# Antibody recognition of a YcgL domain

The surface covered by this antibody Fv joins two helical stretches, a short strand and neighbouring loops of M911_01360, a YcgL domain-containing protein from Gammaproteobacteria. It mixes nonpolar side chains with serine, asparagine and glutamine.

Target sequence: MQCYVYRSSRRQDTYVYLPAKDDFSNIPQALLNVFGTPEFALEFVLSPDRRLAREDPSQVLANLKNQGFHLQMPPENDRPA

Starting Fv: VH: EVQLVESGGGLVQPGGSLRLSCAASGFTITNALMHWVRQAPGKGLEWVGLIYPSSGLTIYDPKFQDRATISADNSKNTAYLQMNSLRAEDTAVYYCARWVKRRLAYWGQGTLVTVSS VL: DIQMTQSPSSLSASVGDRVTITCRASRDIKKELNWYQQKPGKAPKVLIYYAFKLQEGVPSRFSGSGSGTDYTLTISSLQPEDFATYYCLQIWGNSLTFGQGTKVEIK

Structure prediction before any mutation:
Amino acid sequence: MQCYVYRSSRRQDTYVYLPAKDDFSNIPQALLNVFGTPEFALEFVLSPDRRLAREDPSQVLANLKNQGFHLQMPPENDRPA
Amino acid sequence: EVQLVESGGGLVQPGGSLRLSCAASGFTITNALMHWVRQAPGKGLEWVGLIYPSSGLTIYDPKFQDRATISADNSKNTAYLQMNSLRAEDTAVYYCARWVKRRLAYWGQGTLVTVSS
Amino acid sequence: DIQMTQSPSSLSASVGDRVTITCRASRDIKKELNWYQQKPGKAPKVLIYYAFKLQEGVPSRFSGSGSGTDYTLTISSLQPEDFATYYCLQIWGNSLTFGQGTKVEIK
């Protein structure tokens, strides 16, 4: 599956994955406002075997199919105390 | 196969607090958008807010921002709504719902909260 | 904030009647509007999303139309099981806003 990745303009290490380029229509506008202006970062072919740094490729595929996006955000423990 | 079951409702005194649970089955809530919606008896539906459990990101309707806390426990596949400083107008059935592509596609059957002296 | 004004608040109709329910948004919502049906004692269920798309399993007598600020739910031939309250929901704003509801009573 072709996958399109966008970086958040407002949050570090925050990305959204889409199944179609520039199609943000399945993301609630409230969430897009938190994310800020999406900045295109890269595209690639996603498969269940594809290694991703912080994400499970099978979960990303399922989210792209079932809800039309996948949001990657830093774990809570990465926030300053 | 997807099911949402709310619990934790009941009678609460004004000024009190309550924590509602939404237990999910048939899917994993971690990367889902989980919403809370309420309905006062004989009245309309009212959106409270949402959570993205993977990060803990929450978004609230401003009406509830100061008194509601939505949280999740991914190991229990459960979302929560904490309401504080409860008033009579907070008497309602509280639903959780799962977002899928432009809509609230799955709903629980709700849990009743009654705020009464 | 986007306000939703739904009308009428209630109506009575006979089986077989054509019923229309309208929602007006306080600003353009780009067709990001759902219609929900709620029967007494039950959770709402989605009928229509993106103003006109029919949810799987919903009878074809239900249809939606509209754009900009004005949206319509139509039941082409009312059936006894369509006794319910209907809500629109806008999903374009920073918060989600339901209309006040339309109670449909079968004569």

All structures, and all verdicts on whether binding rises, falls or holds, come from computation rather than measurement. Numbering is sequential along each chain. Each trial mutates the reference, the best design so far.

## 1. Heavy S55R/V100H and light N94R

Heavy S55R/V100H with light N94R greatly weakens predicted affinity. In the reference, heavy S55 in CDR-H2 rests against target M73, heavy V100 grazes target N66, and light N94 hydrogen-bonds to target N33. The variant has no reliable pose. The larger side chains may crowd the interface, but none can be blamed individually.

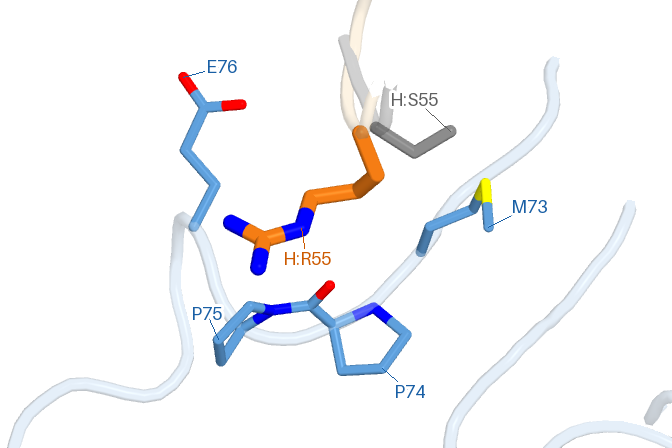
Heavy S55R near target M73, P74, P75 and E76, with the old side chain gray, the new one orange and target residues blue. Each close-up shows one of several predicted models, with close polar atoms joined by dashes; the text counts only contacts that most of the models share.

## 2. Heavy G56L/L57I and light G93Y

With heavy G56L/L57I and light G93Y, computed affinity is far lower. Heavy L57 lies against target V34 and M73, whereas isoleucine meets L31 and V34. Heavy 56 loses its faint contact with target E76. Light 93 still brushes target Q29 but leaves A30, which light N94 now meets. Altered branching or the loss of flexible glycines could be responsible.

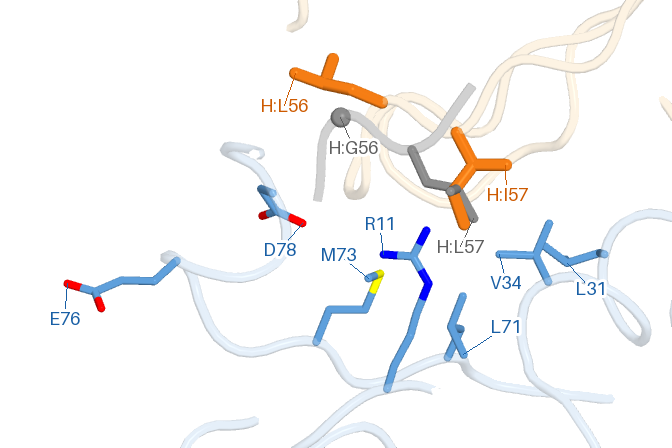
Heavy G56L/L57I near target L31, V34, M73 and E76.

## 3. Light N94T

Light N94T looks like a step backward in predicted binding. The CDR-L3 asparagine hydrogen-bonds to target N33, while threonine only skims target A30 and N33. Its hydroxyl sits closer to the backbone and probably lacks the reach for that bond.

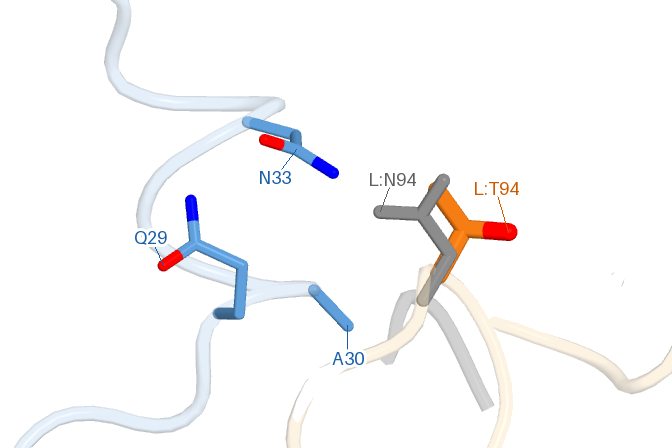
Light N94T beside target Q29, A30 and N33.

## 4. Heavy R102D

The expected effect of heavy R102D on affinity is strongly detrimental. The CDR-H3 arginine lies against target S25 and hydrogen-bonds to it; with aspartate, no dependable pose emerges. A short acid cannot replace a long hydrogen-bond donor, and nearby target D23 may repel it.

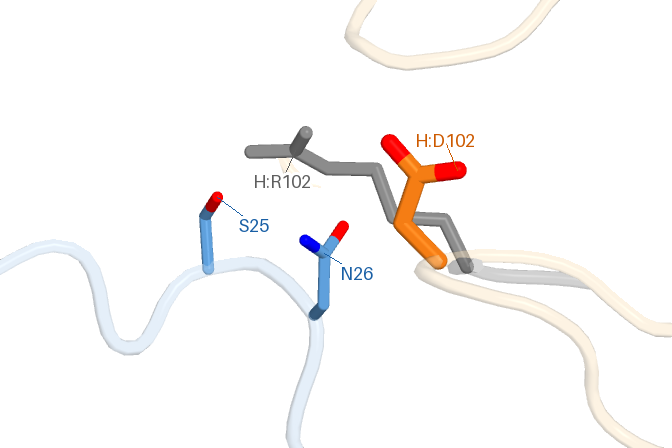
Heavy R102D near target S25 and N26.

## 5. Heavy I59Y

Heavy I59Y brings a steep decline in predicted affinity. Isoleucine fits against target A30, L31 and V34, the nonpolar face of a helix. The tyrosine variant cannot be placed with confidence, suggesting that this face suits a compact aliphatic group better than a long, rigid phenol.

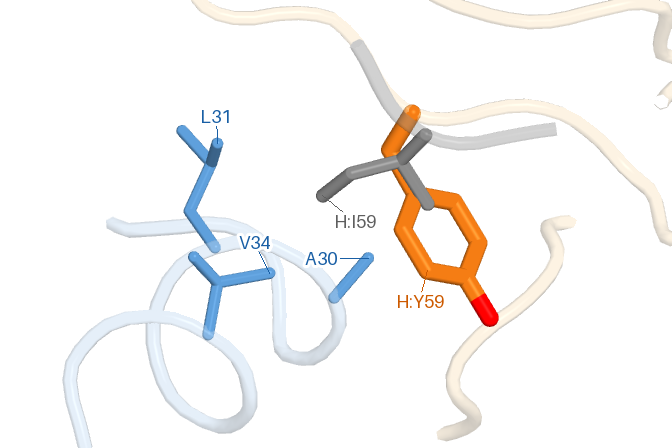
Heavy I59Y at target A30, L31 and V34.

## 6. Heavy Y52R

It would seem that heavy Y52R leaves computed affinity much lower. The CDR-H2 tyrosine covers target L71 and hydrogen-bonds to its backbone. Arginine yields no convincing complex, plausibly because it puts a flexible, charged group where a ring meets nonpolar surface.

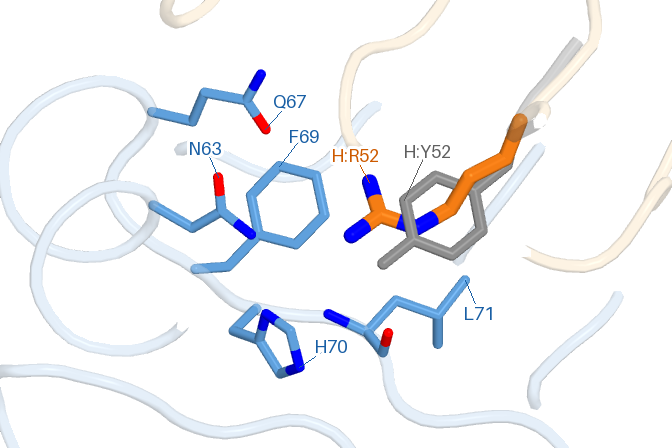
Heavy Y52R near target F69, H70 and L71.

## 7. Heavy N31R

Heavy N31R sharply weakens predicted affinity. The backbone hydrogen bond to target Q67 survives, but arginine lies against target A62 where asparagine met H70. The pose shifts: heavy Y52 gains contacts with target N63 and F69, and heavy S54 bonds to target Q59. Meanwhile heavy L33 leaves target L31, heavy L57 leaves target V34, and heavy R102 loses its bond to target S25. The new contacts apparently fail to repay these losses.

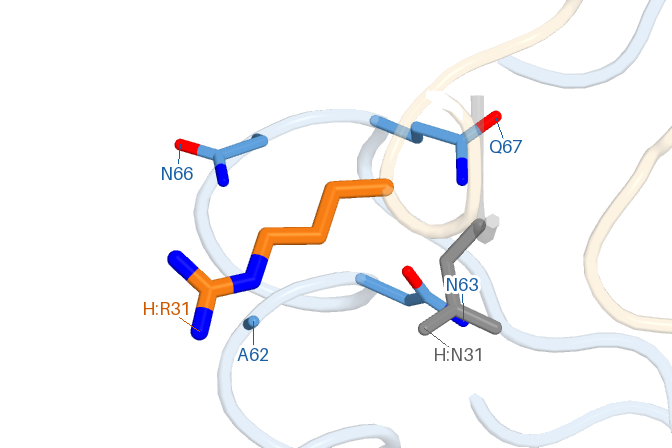
Heavy N31R near target A62, N63, N66 and Q67, with the old binder laid onto the new pose.

## 8. Light W92S

The light W92S variant has about the same predicted affinity as the reference. Tryptophan and serine both make only glancing contact with target Q29, so the large ring seems to contribute little. The starting design remains the reference.

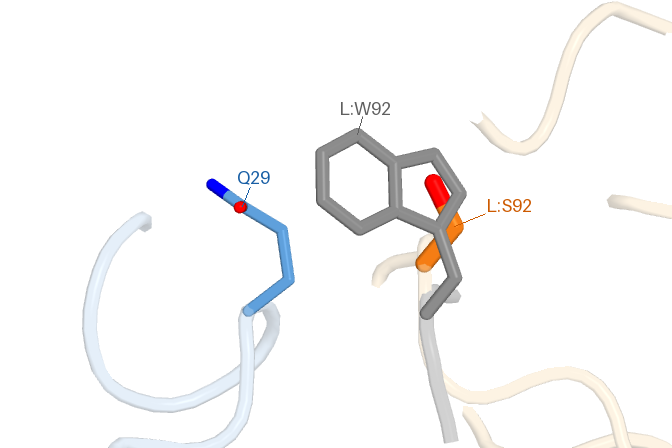
Light W92S beside target Q29.

## 9. Light E32R

Light E32R looks like a large improvement in modelled binding and becomes the reference. The CDR-L1 glutamate grazes target S25, and arginine holds no steady target contact. The visible gain lies at heavy R102, which now lies against target N26 and hydrogen-bonds to it. The charge reversal may reposition that arginine or ease the approach to nearby target acids, though the contacts do not settle the cause.

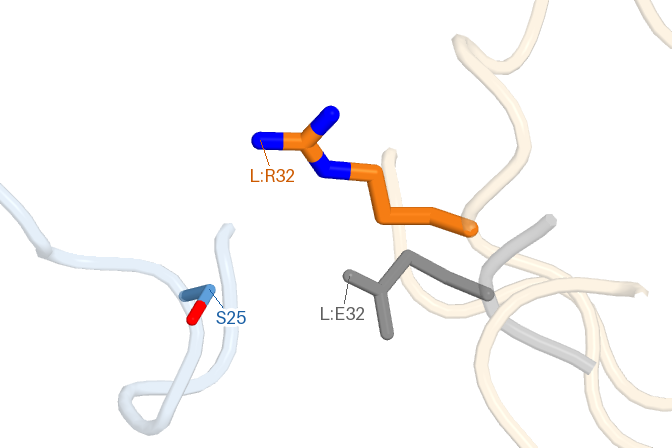
Light E32R near target S25.

## 10. Heavy R102K

Heavy R102K has essentially no expected effect on affinity. Lysine keeps the hydrogen bonds to target S25 and N26, although it no longer lies against N26, and heavy K101 loses its bond to the target K65 backbone. Set against the aspartate result, this suggests that either long, positive donor serves. The reference keeps arginine.

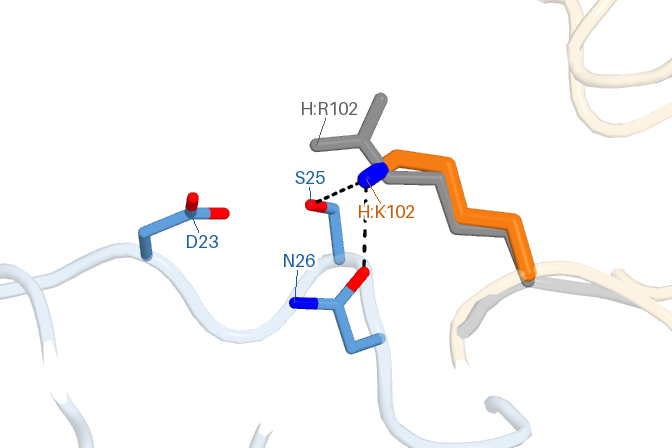
Heavy R102K near target D23, S25 and N26.

## 11. Heavy Y52F

Heavy Y52F improves on the reference in predicted affinity and is carried forward. Removing the hydroxyl forfeits the bond to the target L71 backbone, but the ring now covers target M73 as well as L71. Heavy K101 also trades its bond to the target K65 backbone for a main-chain bond with target Q67. Together with Y52R, this implies that nonpolar packing matters more here than hydrogen bonding.

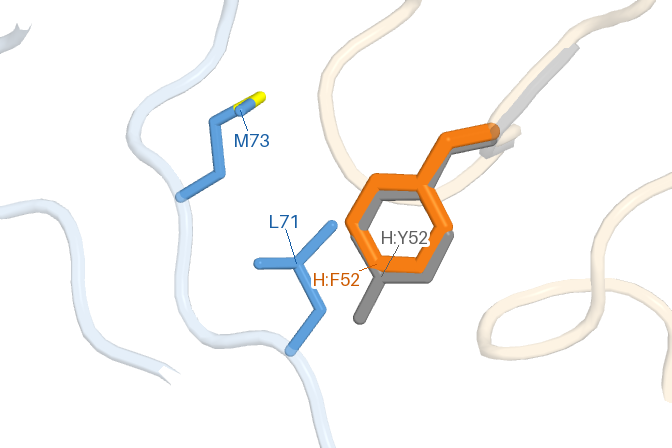
Heavy Y52F against target L71 and M73.

## 12. Heavy K101F

Heavy K101F appears to leave computed affinity about where it was, and lysine stays. Both residues lie against target N26 and Q67 and share a main-chain hydrogen bond with Q67. The ring also reaches target N66 and G68 without evident benefit, so the backbone may matter more than the side chain.

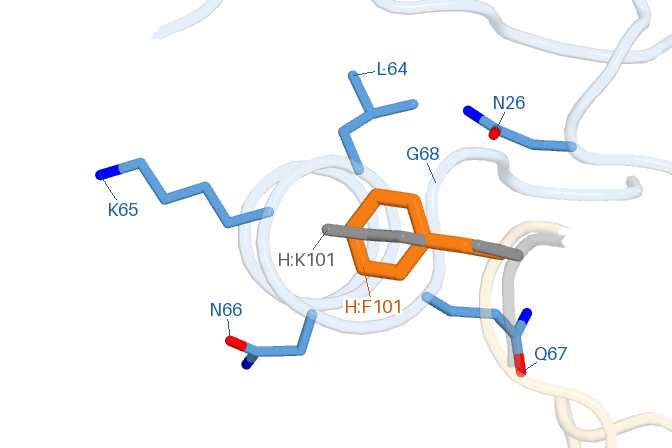
Heavy K101F among target N26, N66, Q67 and G68.

## 13. Heavy R102K and light I91S/N94D

Heavy R102K with light I91S/N94D improves predicted affinity, and the combination becomes the reference. Heavy K102 lies against target S25 and N26, keeping arginine's bond to N26 but not to S25. Light S91 forms a main-chain hydrogen bond with target Q29, which isoleucine only brushed. Light D94, similar in reach to asparagine, preserves the bond to target N33, and light R32 settles against target S25. R102K alone was neutral on an earlier reference, which hints at the light-chain mutations without isolating either.

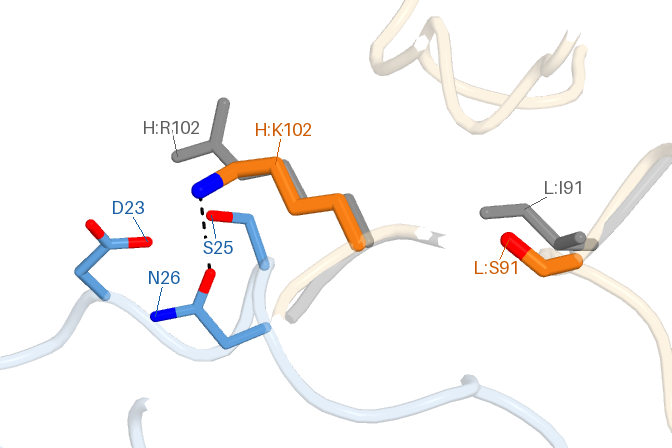
Heavy R102K and light I91S, with target D23, S25 and N26.

## 14. Heavy L33A

With heavy L33A, predicted affinity is far below that of the reference. The CDR-H1 leucine nestles against target P28, L31 and F69, and the alanine variant has no trustworthy pose. A methyl group probably leaves this hydrophobic patch unfilled.

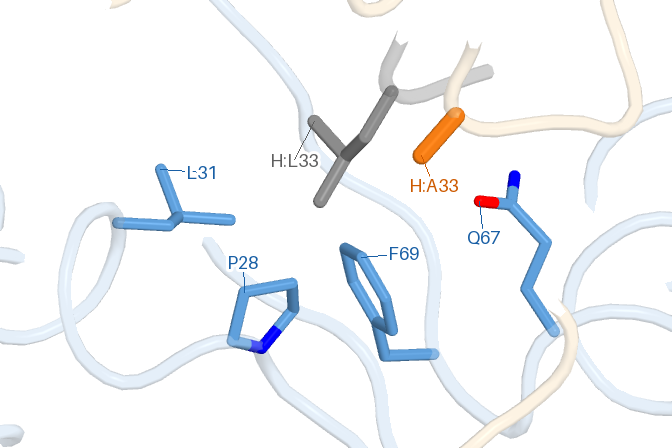
Heavy L33A near target P28, L31, Q67 and F69.

## 15. Heavy S55D/K101Q and light R32N

Heavy S55D/K101Q with light R32N looks like a major setback in modelled binding, with no reliable pose. In the reference, heavy S55 touches target M73 and shares a main-chain bond with target E76, heavy K101 engages target N26 and Q67, and light R32 meets target S25. Placing an acid near E76 while removing positive charges may be unfavorable, but the effects cannot be separated.

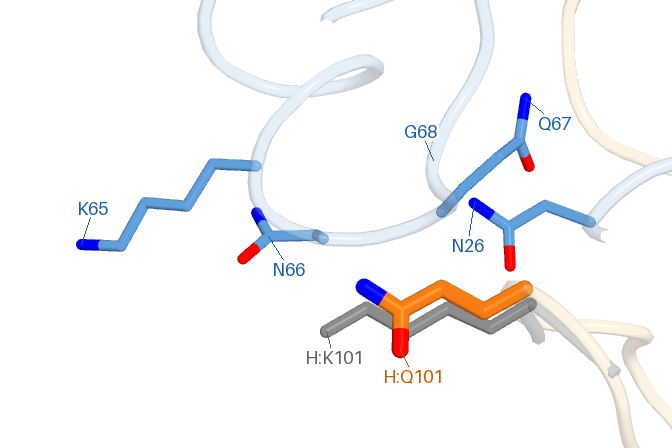
Heavy K101Q near target N26, N66 and Q67.

## 16. Heavy A32F

The expected effect of heavy A32F on affinity is detrimental, and alanine stays. Phenylalanine presses against target Q67, which alanine hardly reaches. Heavy K102 gains a bond to target S25, but heavy K101 loses its main-chain bond with Q67. The ring may disturb that backbone pairing.

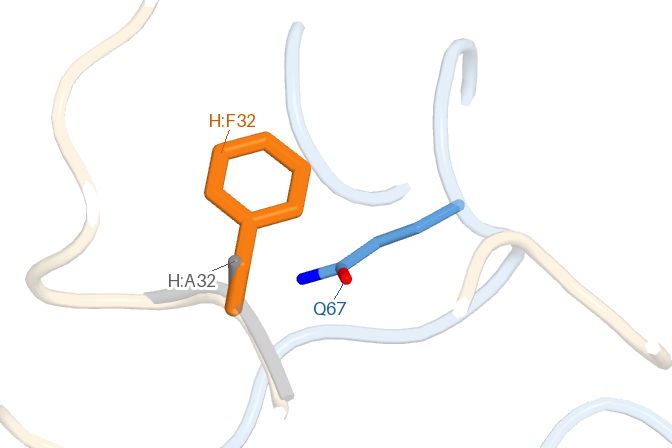
Heavy A32F beside target Q67.

## What the target wants from a binder

The best design comes from trial 13 and carries heavy Y52F/R102K and light E32R/I91S/N94D. Its interface is confidently modelled, and its predicted affinity is far above that of the starting Fv.

Final Fv: VH: EVQLVESGGGLVQPGGSLRLSCAASGFTITNALMHWVRQAPGKGLEWVGLIFPSSGLTIYDPKFQDRATISADNSKNTAYLQMNSLRAEDTAVYYCARWVKKRLAYWGQGTLVTVSS VL: DIQMTQSPSSLSASVGDRVTITCRASRDIKKRLNWYQQKPGKAPKVLIYYAFKLQEGVPSRFSGSGSGTDYTLTISSLQPEDFATYYCLQSWGDSLTFGQGTKVEIK

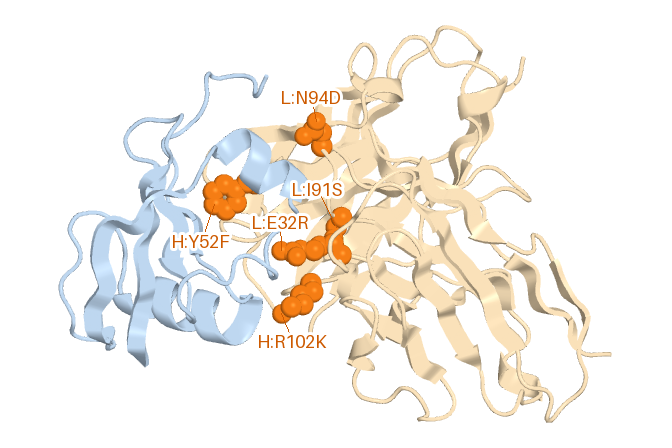
The final complex, with the target pale blue, the binder pale orange and side chains that differ from the start as orange spheres.

The predictions favor a closely fitted hydrophobic core: leucine at heavy 33 against target P28, L31 and F69, phenylalanine at heavy 52 over target L71 and M73, and isoleucine at heavy 59 on the target helix. Heavy L57 and W99 extend this packing, though neither is tested alone.

At the polar rim, they favor a long, positive donor at heavy 102 for target S25 and N26, arginine over glutamate at light 32, and asparagine or aspartate at light 94 for target N33. Main-chain bonds to target Q29, A30, Q67 and E76 complete the final interface. Heavy 101 and light 92 tolerate very different side chains.

The changes to avoid, by these predictions, are shrinking heavy 33, adding bulk at heavy 32 or 59, placing arginine at heavy 31 or 52, putting an acid at heavy 102, and shortening light 94 to threonine.